User: What surface does this minibinder cover on its target, a bacterial DUF2620 domain-containing protein?

Target: MRVAIGGMKKPEMEAAIKRADSTIETVITTDIGAVPMLESGEVDYYFGACESGGGAAISILIGMIGYGKCCTVAKNGGQVNPEVIQKFIKDGKIVFGMAHDSIEKAVPVLVEALINAQ

Starting binder: HRIERAARAFLSKLDPRRRRVFRFLASVWVRQVPDEDEIIDLLTAAMERLSSLNEGELEQLMRLVDKKIAAQ

Computed backbone of the complex, before any changes:
């Protein structure tokens, strides 16, 4: 599994992914840089953090990859719901946005759900 | 009208290169995103994101957008 990382707090995002599963390959990039990587299959997924989880980290990707491939898994102060995340993955989501203060809470749940959907 | 008015206000603040990208992104969102308030939020987020791009990032994004337009 290969994950492109963009948005805010990229080193923190990478560390959280590696804590959840050390075998996941990570690529530090940007929302723009991730477009060709996702389209070519160089990476399987994109994780991006932004200020509020309102979509700023993935707005370009929604336009470039498609609305149906993108979702937000956690907003500021919000819950991280495993069942919602499982449905996103089942529905073909590959771009995952989150609030920067939710990385530690959301990443373990998201990584587990992605692994289980393999 | 709400979406068009918001988009016009944001476009007036952007240089020609960012304006081209903004128009492309907005055209995709209008077709794909069902909720009008979500489209307005995306317009706002894109305005901020496009304004923050350095020259290299903007050039890369413009090439990607031009490629998608040409494929239509």
């Amino acid at each position: 599994m290969r994950v492109a990382i963009g948005g805010m707090k990229k080193p923190e995002m990478e560390a959280a992914i590696k804590r959840a599963d050390s075998t996941i390959e990570t690529v530090i990039t940007t929302d723009i840089g991730a477009v060709p990587m996702l389209e070519s299959g160089e990476v399987d997924y994109y994780f991006g953090a932004c200020e509020s989880g309102g979509g700023a980290a993935i707005s370009i990707l929604i336009g470039m990859i498609g609305y149906g491939k993108c979702c937000t898994v956690a907003k500021n102060g919000g819950q991280v719901n495993p069942e919602v995340i499982q449905k996103f993955i089942k529905d073909g989501k590959i771009v995952f946005g989150m609030a920067h203060d939710s990385i530690e809470k959301a990443v373990p749940v998201l990584v587990e759900a992605l692994i289980n959907a393999q | 009208h709400r979406i068009e008015r918001a988009a016009r206000a944001f476009l007036s603040k952007l240089d020609p290169r960012r304006r081209r990208v903004f128009r492309f992104l907005a055209s995709v969102w209008v077709r794909q995103v069902p909720d009008e308030d979500e489209i307005i939020d995306l317009l706002t987020a894109a305005m901020e994101r496009l304004s923050s791009l350095n020259e290299g990032e903007l050039e890369q994004l413009m090439r990607l957008v031009d490629k998608k337009i040409a494929a239509q």

Reply: It covers a largely hydrophobic patch formed by two helical stretches of the target. One presents Ile32, Val35 and Pro36, flanked by Asp31 and Glu39. The other presents Ser59, Ile60, Ile62, Gly63, Met64 and Tyr67. All structures and binding outcomes here are computed, not measured. Each step mutates the best design so far, the incumbent, and is compared with it.

User: In the binder's second helix, Phe24 rests against target Met64. What does Phe24 to Asp do?

Reply: It is predicted to impair binding. Asp24 makes no stable target contact, and binder Leu25 loses target Gly63 and Met64, among other shifts. A short, charged side chain probably cannot cover this nonpolar surface. The starting design remains the incumbent.

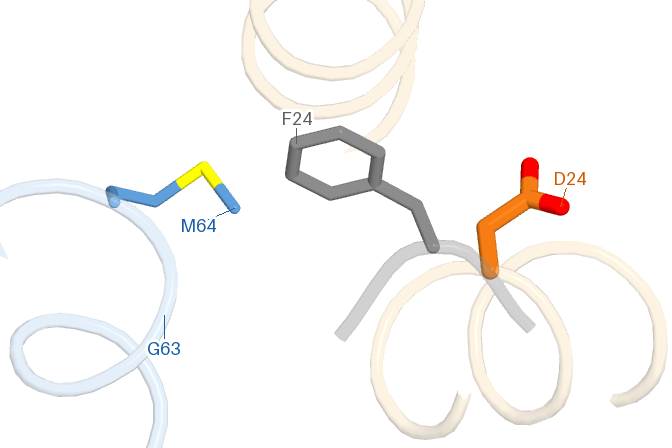
Phe24 to Asp near target Gly63 and Met64, with the old side chain gray, the new one orange and target residues blue. Dashes in these pictures mark polar contacts in a single prediction; only those that persist from model to model count as bonds in the text.

User: What about Leu11 to Glu, in the binder's first helix, where the leucine has no lasting target contact?

Reply: The prediction is essentially unchanged. Glutamate does not engage the target either, and the mutation is not kept.

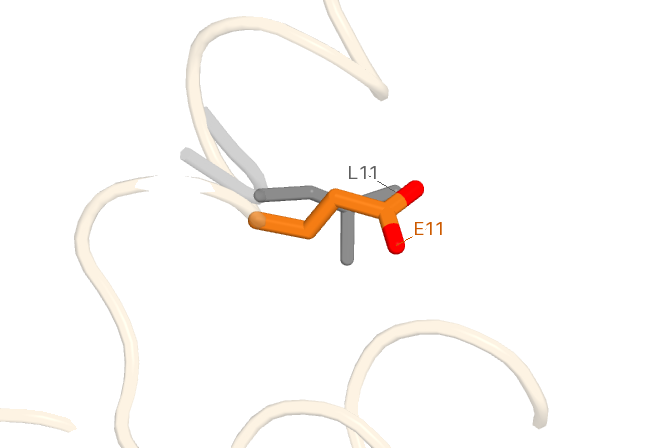
Leu11 to Glu, with no target residue near enough to draw.

User: And Phe10 to Ala with Thr44 to Ile? These sit in the binder's first and third helices, neither in steady contact with the target.

Reply: The pair comes out ahead in the prediction and joins the incumbent. Neither new residue engages the target, so contacts do not explain the gain, and neither mutation can be credited alone.

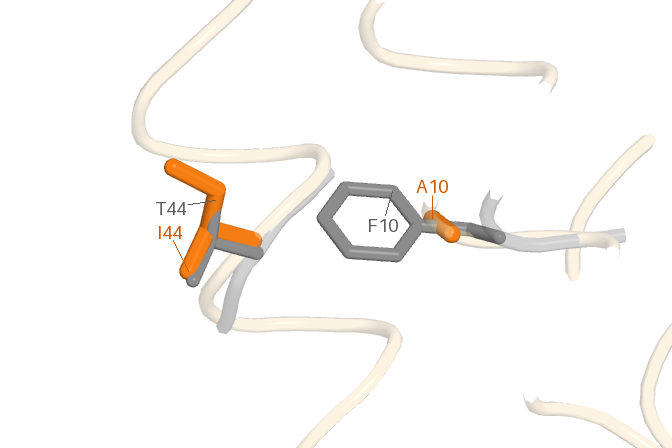
Phe10 to Ala and Thr44 to Ile, with no target residue near enough to draw.

User: Binder Gln32, ending the second helix, lies against target Tyr67 and hydrogen-bonds to its backbone. How does Gln32 to His fare?

Reply: The calculation disfavors it. Histidine only grazes Tyr67 and the hydrogen bond disappears, perhaps because the ring cannot place a polar group where the flexible amide does. Glutamine stays.

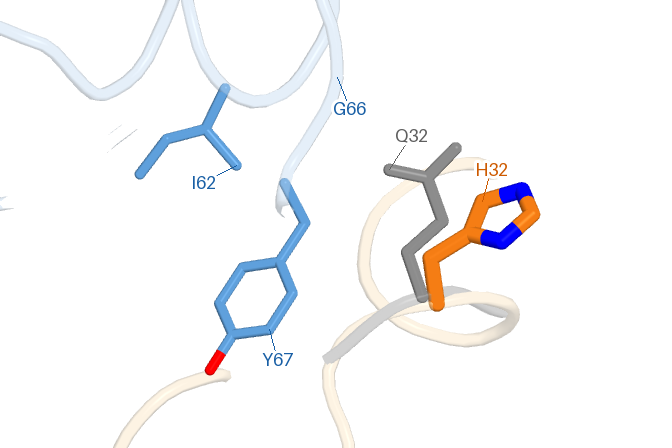
Gln32 to His beside target Ile62, Gly66 and Tyr67.

User: In the binder's fourth helix, Leu64 covers target Val35 and Pro36. What happens with Leu64 to Ile?

Reply: This design is predicted to bind more weakly and is dropped. Isoleucine keeps Val35 but loses Pro36, while binder Leu25 loses target Met64. Branching nearer the backbone seems to fit this spot less well.

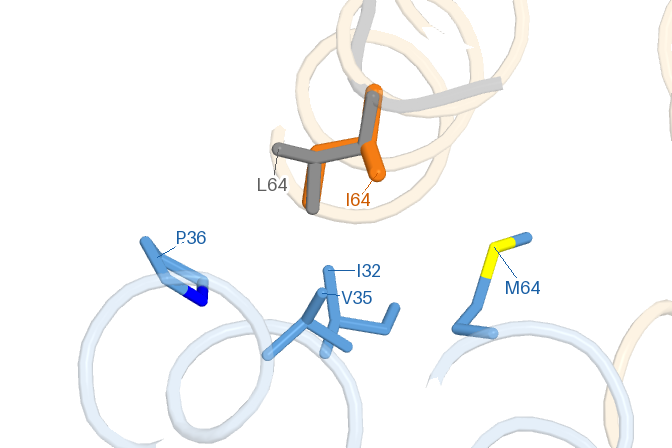
Leu64 to Ile with target Ile32, Val35, Pro36 and Met64.

User: Leu25, in the binder's second helix, meets target Ile60, Gly63 and Met64. What if Leu25 to Tyr accompanies Leu64 to Phe, over target Val35 and Pro36?

Reply: Together they come out far behind in the prediction, so both leucines stay. The rings retain those contacts, with Tyr25 adding a hydrogen bond to the Ile60 backbone and Phe64 reaching target Ile32. However, binder Phe24, Val28 and Leu42 lose target Met64, Gly63 and Ser59, respectively. The bulk may displace neighbors, though neither mutation is isolated.

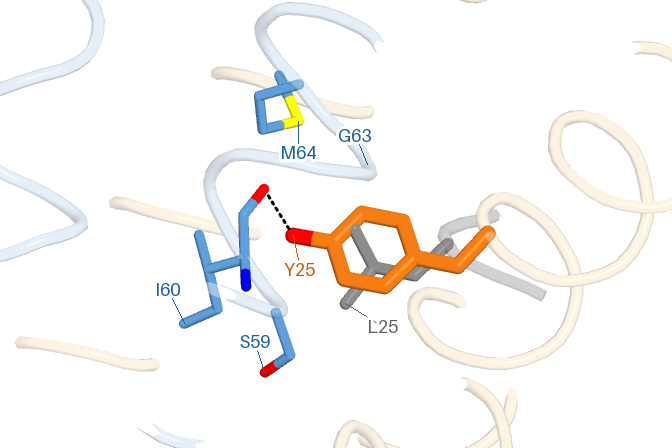
Leu25 to Tyr among target Ser59, Ile60, Gly63 and Met64.

User: What about Phe24 to Gln with Leu61 to Val? Phe24 touches target Met64, and Leu61, in the fourth helix, spans target Ile32 and Ile60.

Reply: The combination is computed to be strongly unfavorable and is discarded. Gln24 has no stable partner, and Val61 reaches only Ile32. Binder Val65 also loses Met64, and binder Lys68 loses its salt bridge to target Glu39. Reduced hydrophobic coverage is a plausible cause, with each mutation's share unknown.

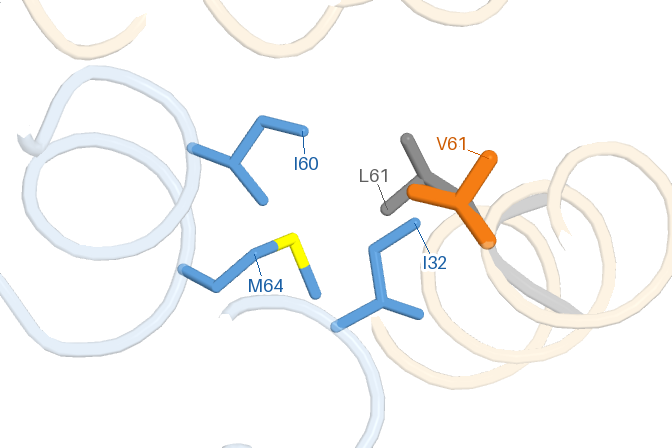
Leu61 to Val near target Ile32, Ile60 and Met64.

User: Leu53 touches target Ile32 from a binder loop. How does Leu53 to Phe compare?

Reply: It comes out behind in the prediction, so leucine remains. The ring keeps Ile32 and adds target Ile60, while binder Glu57 gains Ile32 and binder Leu61 gains target Met64. These added contacts do not explain the setback.

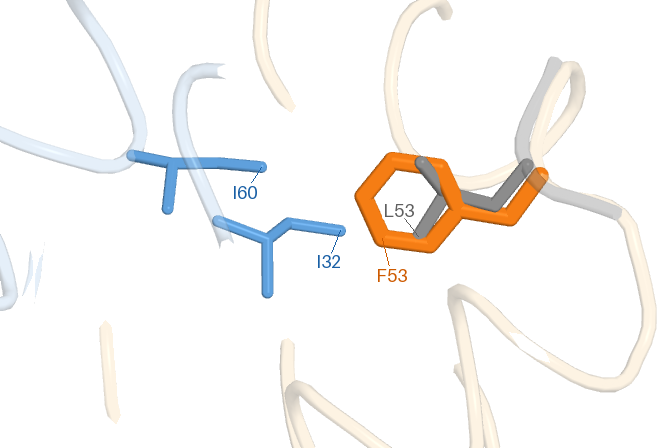
Leu53 to Phe beside target Ile32 and Ile60.

User: Gln60, in the binder's fourth helix, also leans on target Ile32. What does Gln60 to Met give?

Reply: Predicted binding is about the same. Methionine extends over target Gly33 and Pro36 as well, without evident benefit, and the incumbent stands.

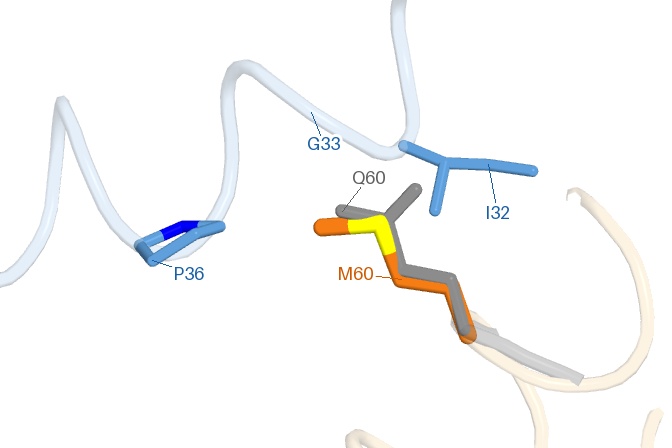
Gln60 to Met with target Ile32, Gly33 and Pro36.

User: And Leu61 to Ile, where the leucine bridges target Ile32 and Ile60?

Reply: The calculation has no clear preference, so leucine stays. Isoleucine holds Ile32 and trades Ile60 for target Met64, perhaps an even exchange of hydrophobic contact.

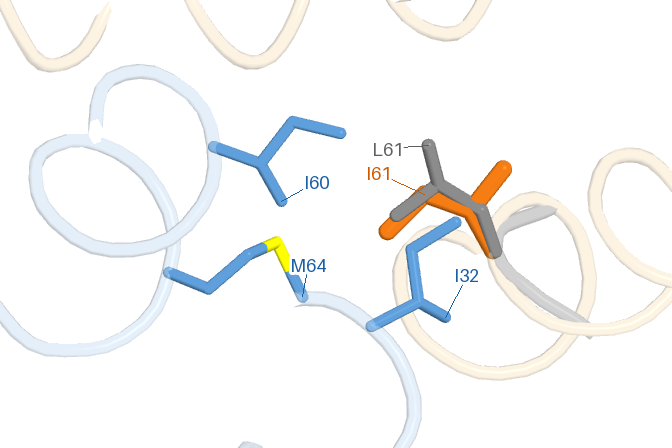
Leu61 to Ile near target Ile32, Ile60 and Met64.

User: Suppose Leu25 to Ile comes with Glu38 to Lys. Leu25 covers target Ile60, Gly63 and Met64, while Glu38, in the third helix, touches and hydrogen-bonds to target Tyr67.

Reply: That design is predicted to bind much more weakly and is set aside. Ile25 retains only Ile60, and Lys38 loses Tyr67, although binder Trp29 gains a hydrogen bond to the backbone of target Ser59. Either loss could matter, and this step cannot separate them.

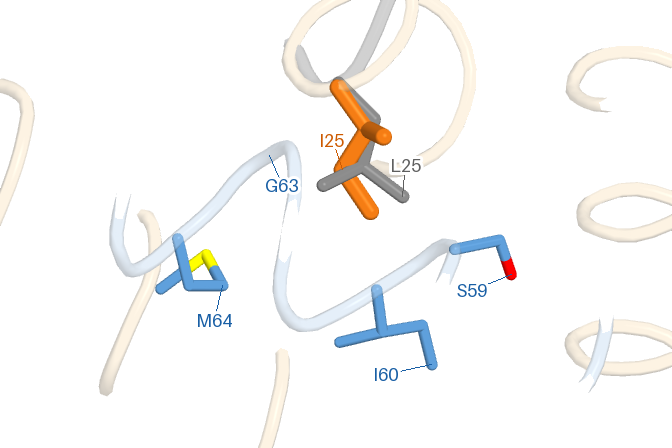
Leu25 to Ile among target Ser59, Ile60, Gly63 and Met64.

User: What does Leu25 to Pro do at that same patch?

Reply: It is heavily disfavored by the calculation and is not kept. Proline merely brushes target Gly63, though binder Trp29 again bonds to the backbone of target Ser59. It probably leaves the patch uncovered and, lacking a backbone amide hydrogen, may also distort the helix.

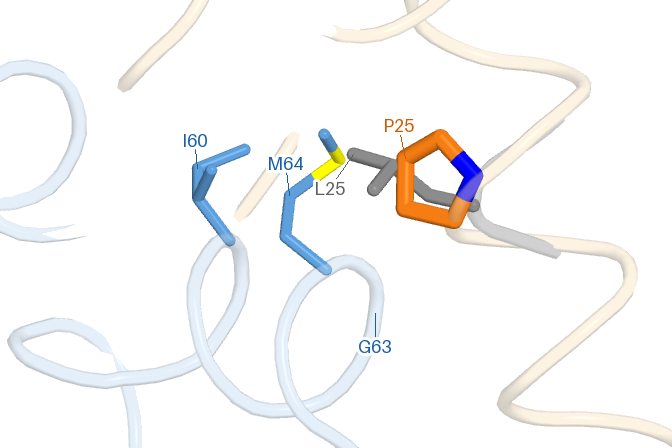
Leu25 to Pro near target Ile60, Gly63 and Met64.

User: And Leu25 to Ile alone, starting from the same leucine contacts?

Reply: It is predicted to impair binding severely, so leucine stays. Again only target Ile60 remains in contact, and the large penalty arises without any change at binder Glu38. The site apparently needs leucine's particular shape to fit against target Gly63 and Met64.

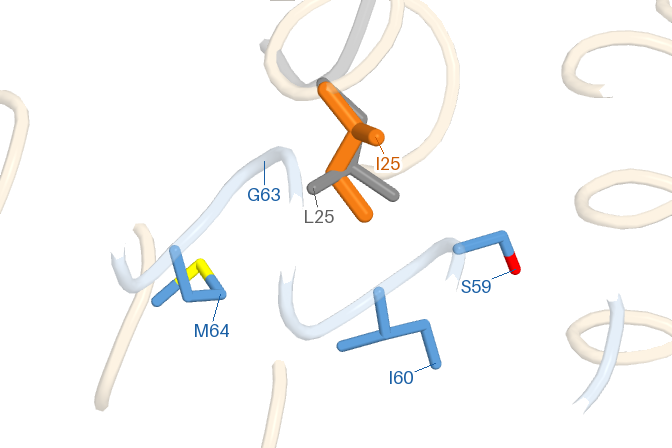
Leu25 to Ile with target Ser59, Ile60, Gly63 and Met64.

User: Returning to the leucine over target Val35 and Pro36, what about Leu64 to Lys?

Reply: It falls far behind the incumbent in the prediction and is dropped. Lysine touches both residues and adds target Ile32, so the likely cost is chemical: a charged group loses favorable contact with water when held against a nonpolar surface.

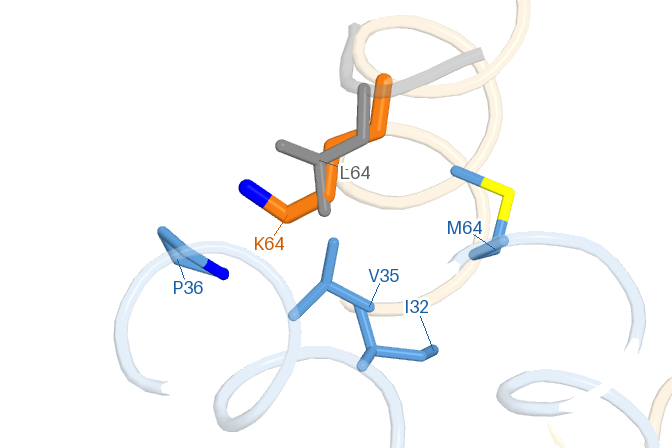
Leu64 to Lys beside target Ile32, Val35 and Pro36.

User: How does Phe24 to Trp fare, replacing the ring on target Met64?

Reply: The two are roughly level in the prediction, and phenylalanine stays. Tryptophan contacts target Gly63 and Met64, but binder Leu25 and Val65 lose Met64. The larger ring may simply take over surface from its neighbors.

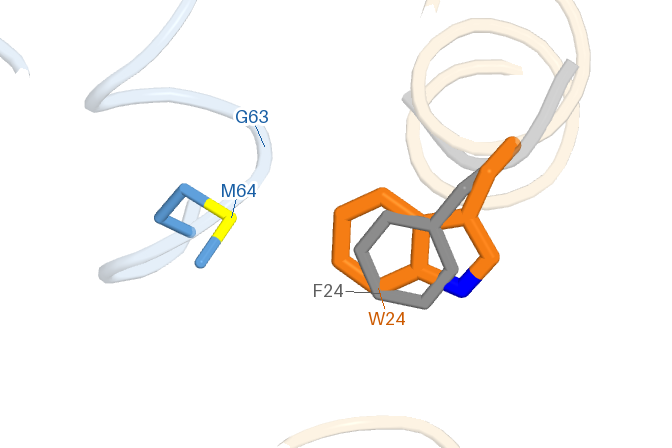
Phe24 to Trp near target Gly63 and Met64.

User: Trp29, in the binder's second helix, lies against target Ser59 and Ile62. What happens with Trp29 to Tyr?

Reply: This design is predicted to bind more tightly and becomes the incumbent. Tyrosine keeps Ile62 and hydrogen-bonds to the Ser59 backbone, while binder Leu61 gains target Met64. A smaller ring tipped with a hydroxyl probably suits a spot offering both a nonpolar side chain and an accessible backbone group.

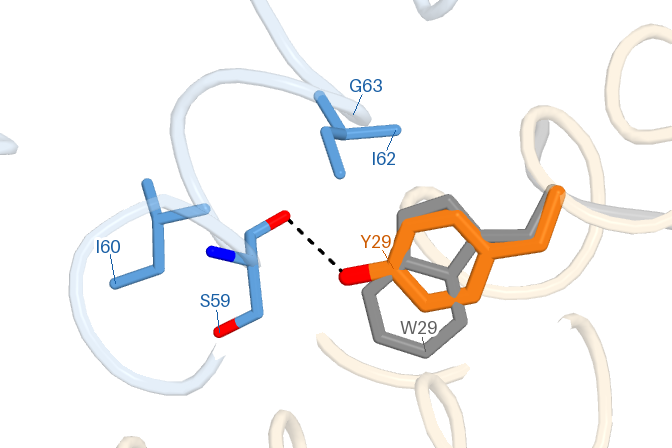
Trp29 to Tyr among target Ser59, Ile60, Ile62 and Gly63.

User: Val65, in the binder's fourth helix, touches target Met64. What about Val65 to Met?

Reply: Computed binding hardly changes, so valine remains. The longer side chain only skims Met64, suggesting that this contact contributes little.

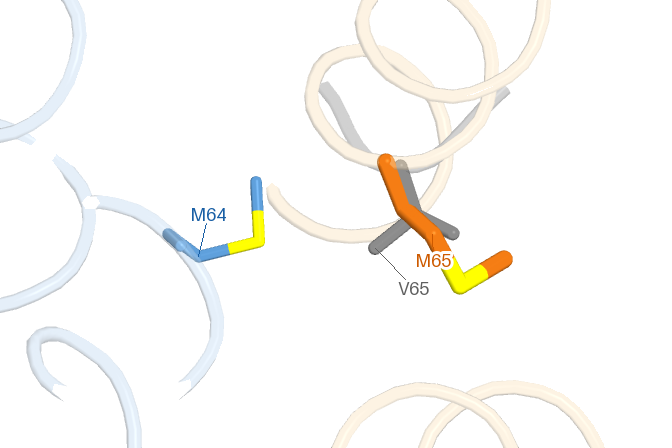
Val65 to Met beside target Met64.

User: Which design is best overall?

Reply: The one carrying Phe10 to Ala, Trp29 to Tyr and Thr44 to Ile. It comes out far ahead of the start in the prediction, and its interface is modelled with confidence.

Final binder: HRIERAARAALSKLDPRRRRVFRFLASVYVRQVPDEDEIIDLLIAAMERLSSLNEGELEQLMRLVDKKIAAQ

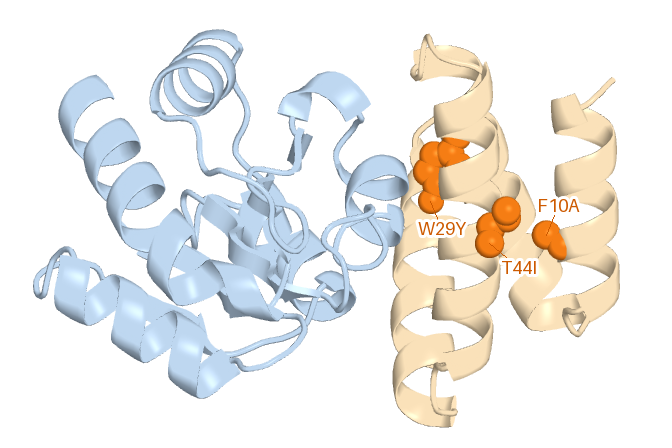
The final complex, with the target pale blue, the binder pale orange and side chains that differ from the start as orange spheres.

User: What does this target want from a binder?

Reply: The predictions favor closely fitted hydrophobic side chains, most clearly binder Leu25 against target Ile60, Gly63 and Met64, and binder Leu64 over target Val35 and Pro36. Binder position 24 suits an aromatic ring on Met64, and position 61 accepts leucine or isoleucine. Positions 60 and 65 tolerate methionine without gain.

Around that core, they favor hydrogen bonds to the target's backbone, from binder Tyr29 to Ser59 and from binder Gln32 to Tyr67. The best design also keeps binder Glu38 on Tyr67 and salt bridges from binder Arg49 and Lys68 to target Asp31 and Glu39, though no step isolates their value. Binder Ala10 and Ile44 are favored as a pair, for reasons the contacts leave open.

The calculation disfavors aspartate at binder position 24, isoleucine or proline at 25, histidine at 32, phenylalanine at 53, and isoleucine or lysine at 64. It also disfavors aromatic rings at 25 and 64 together, and Gln24 combined with Val61. Touching more of the target does not reliably improve predicted binding, and side-chain shape and polarity appear to matter more.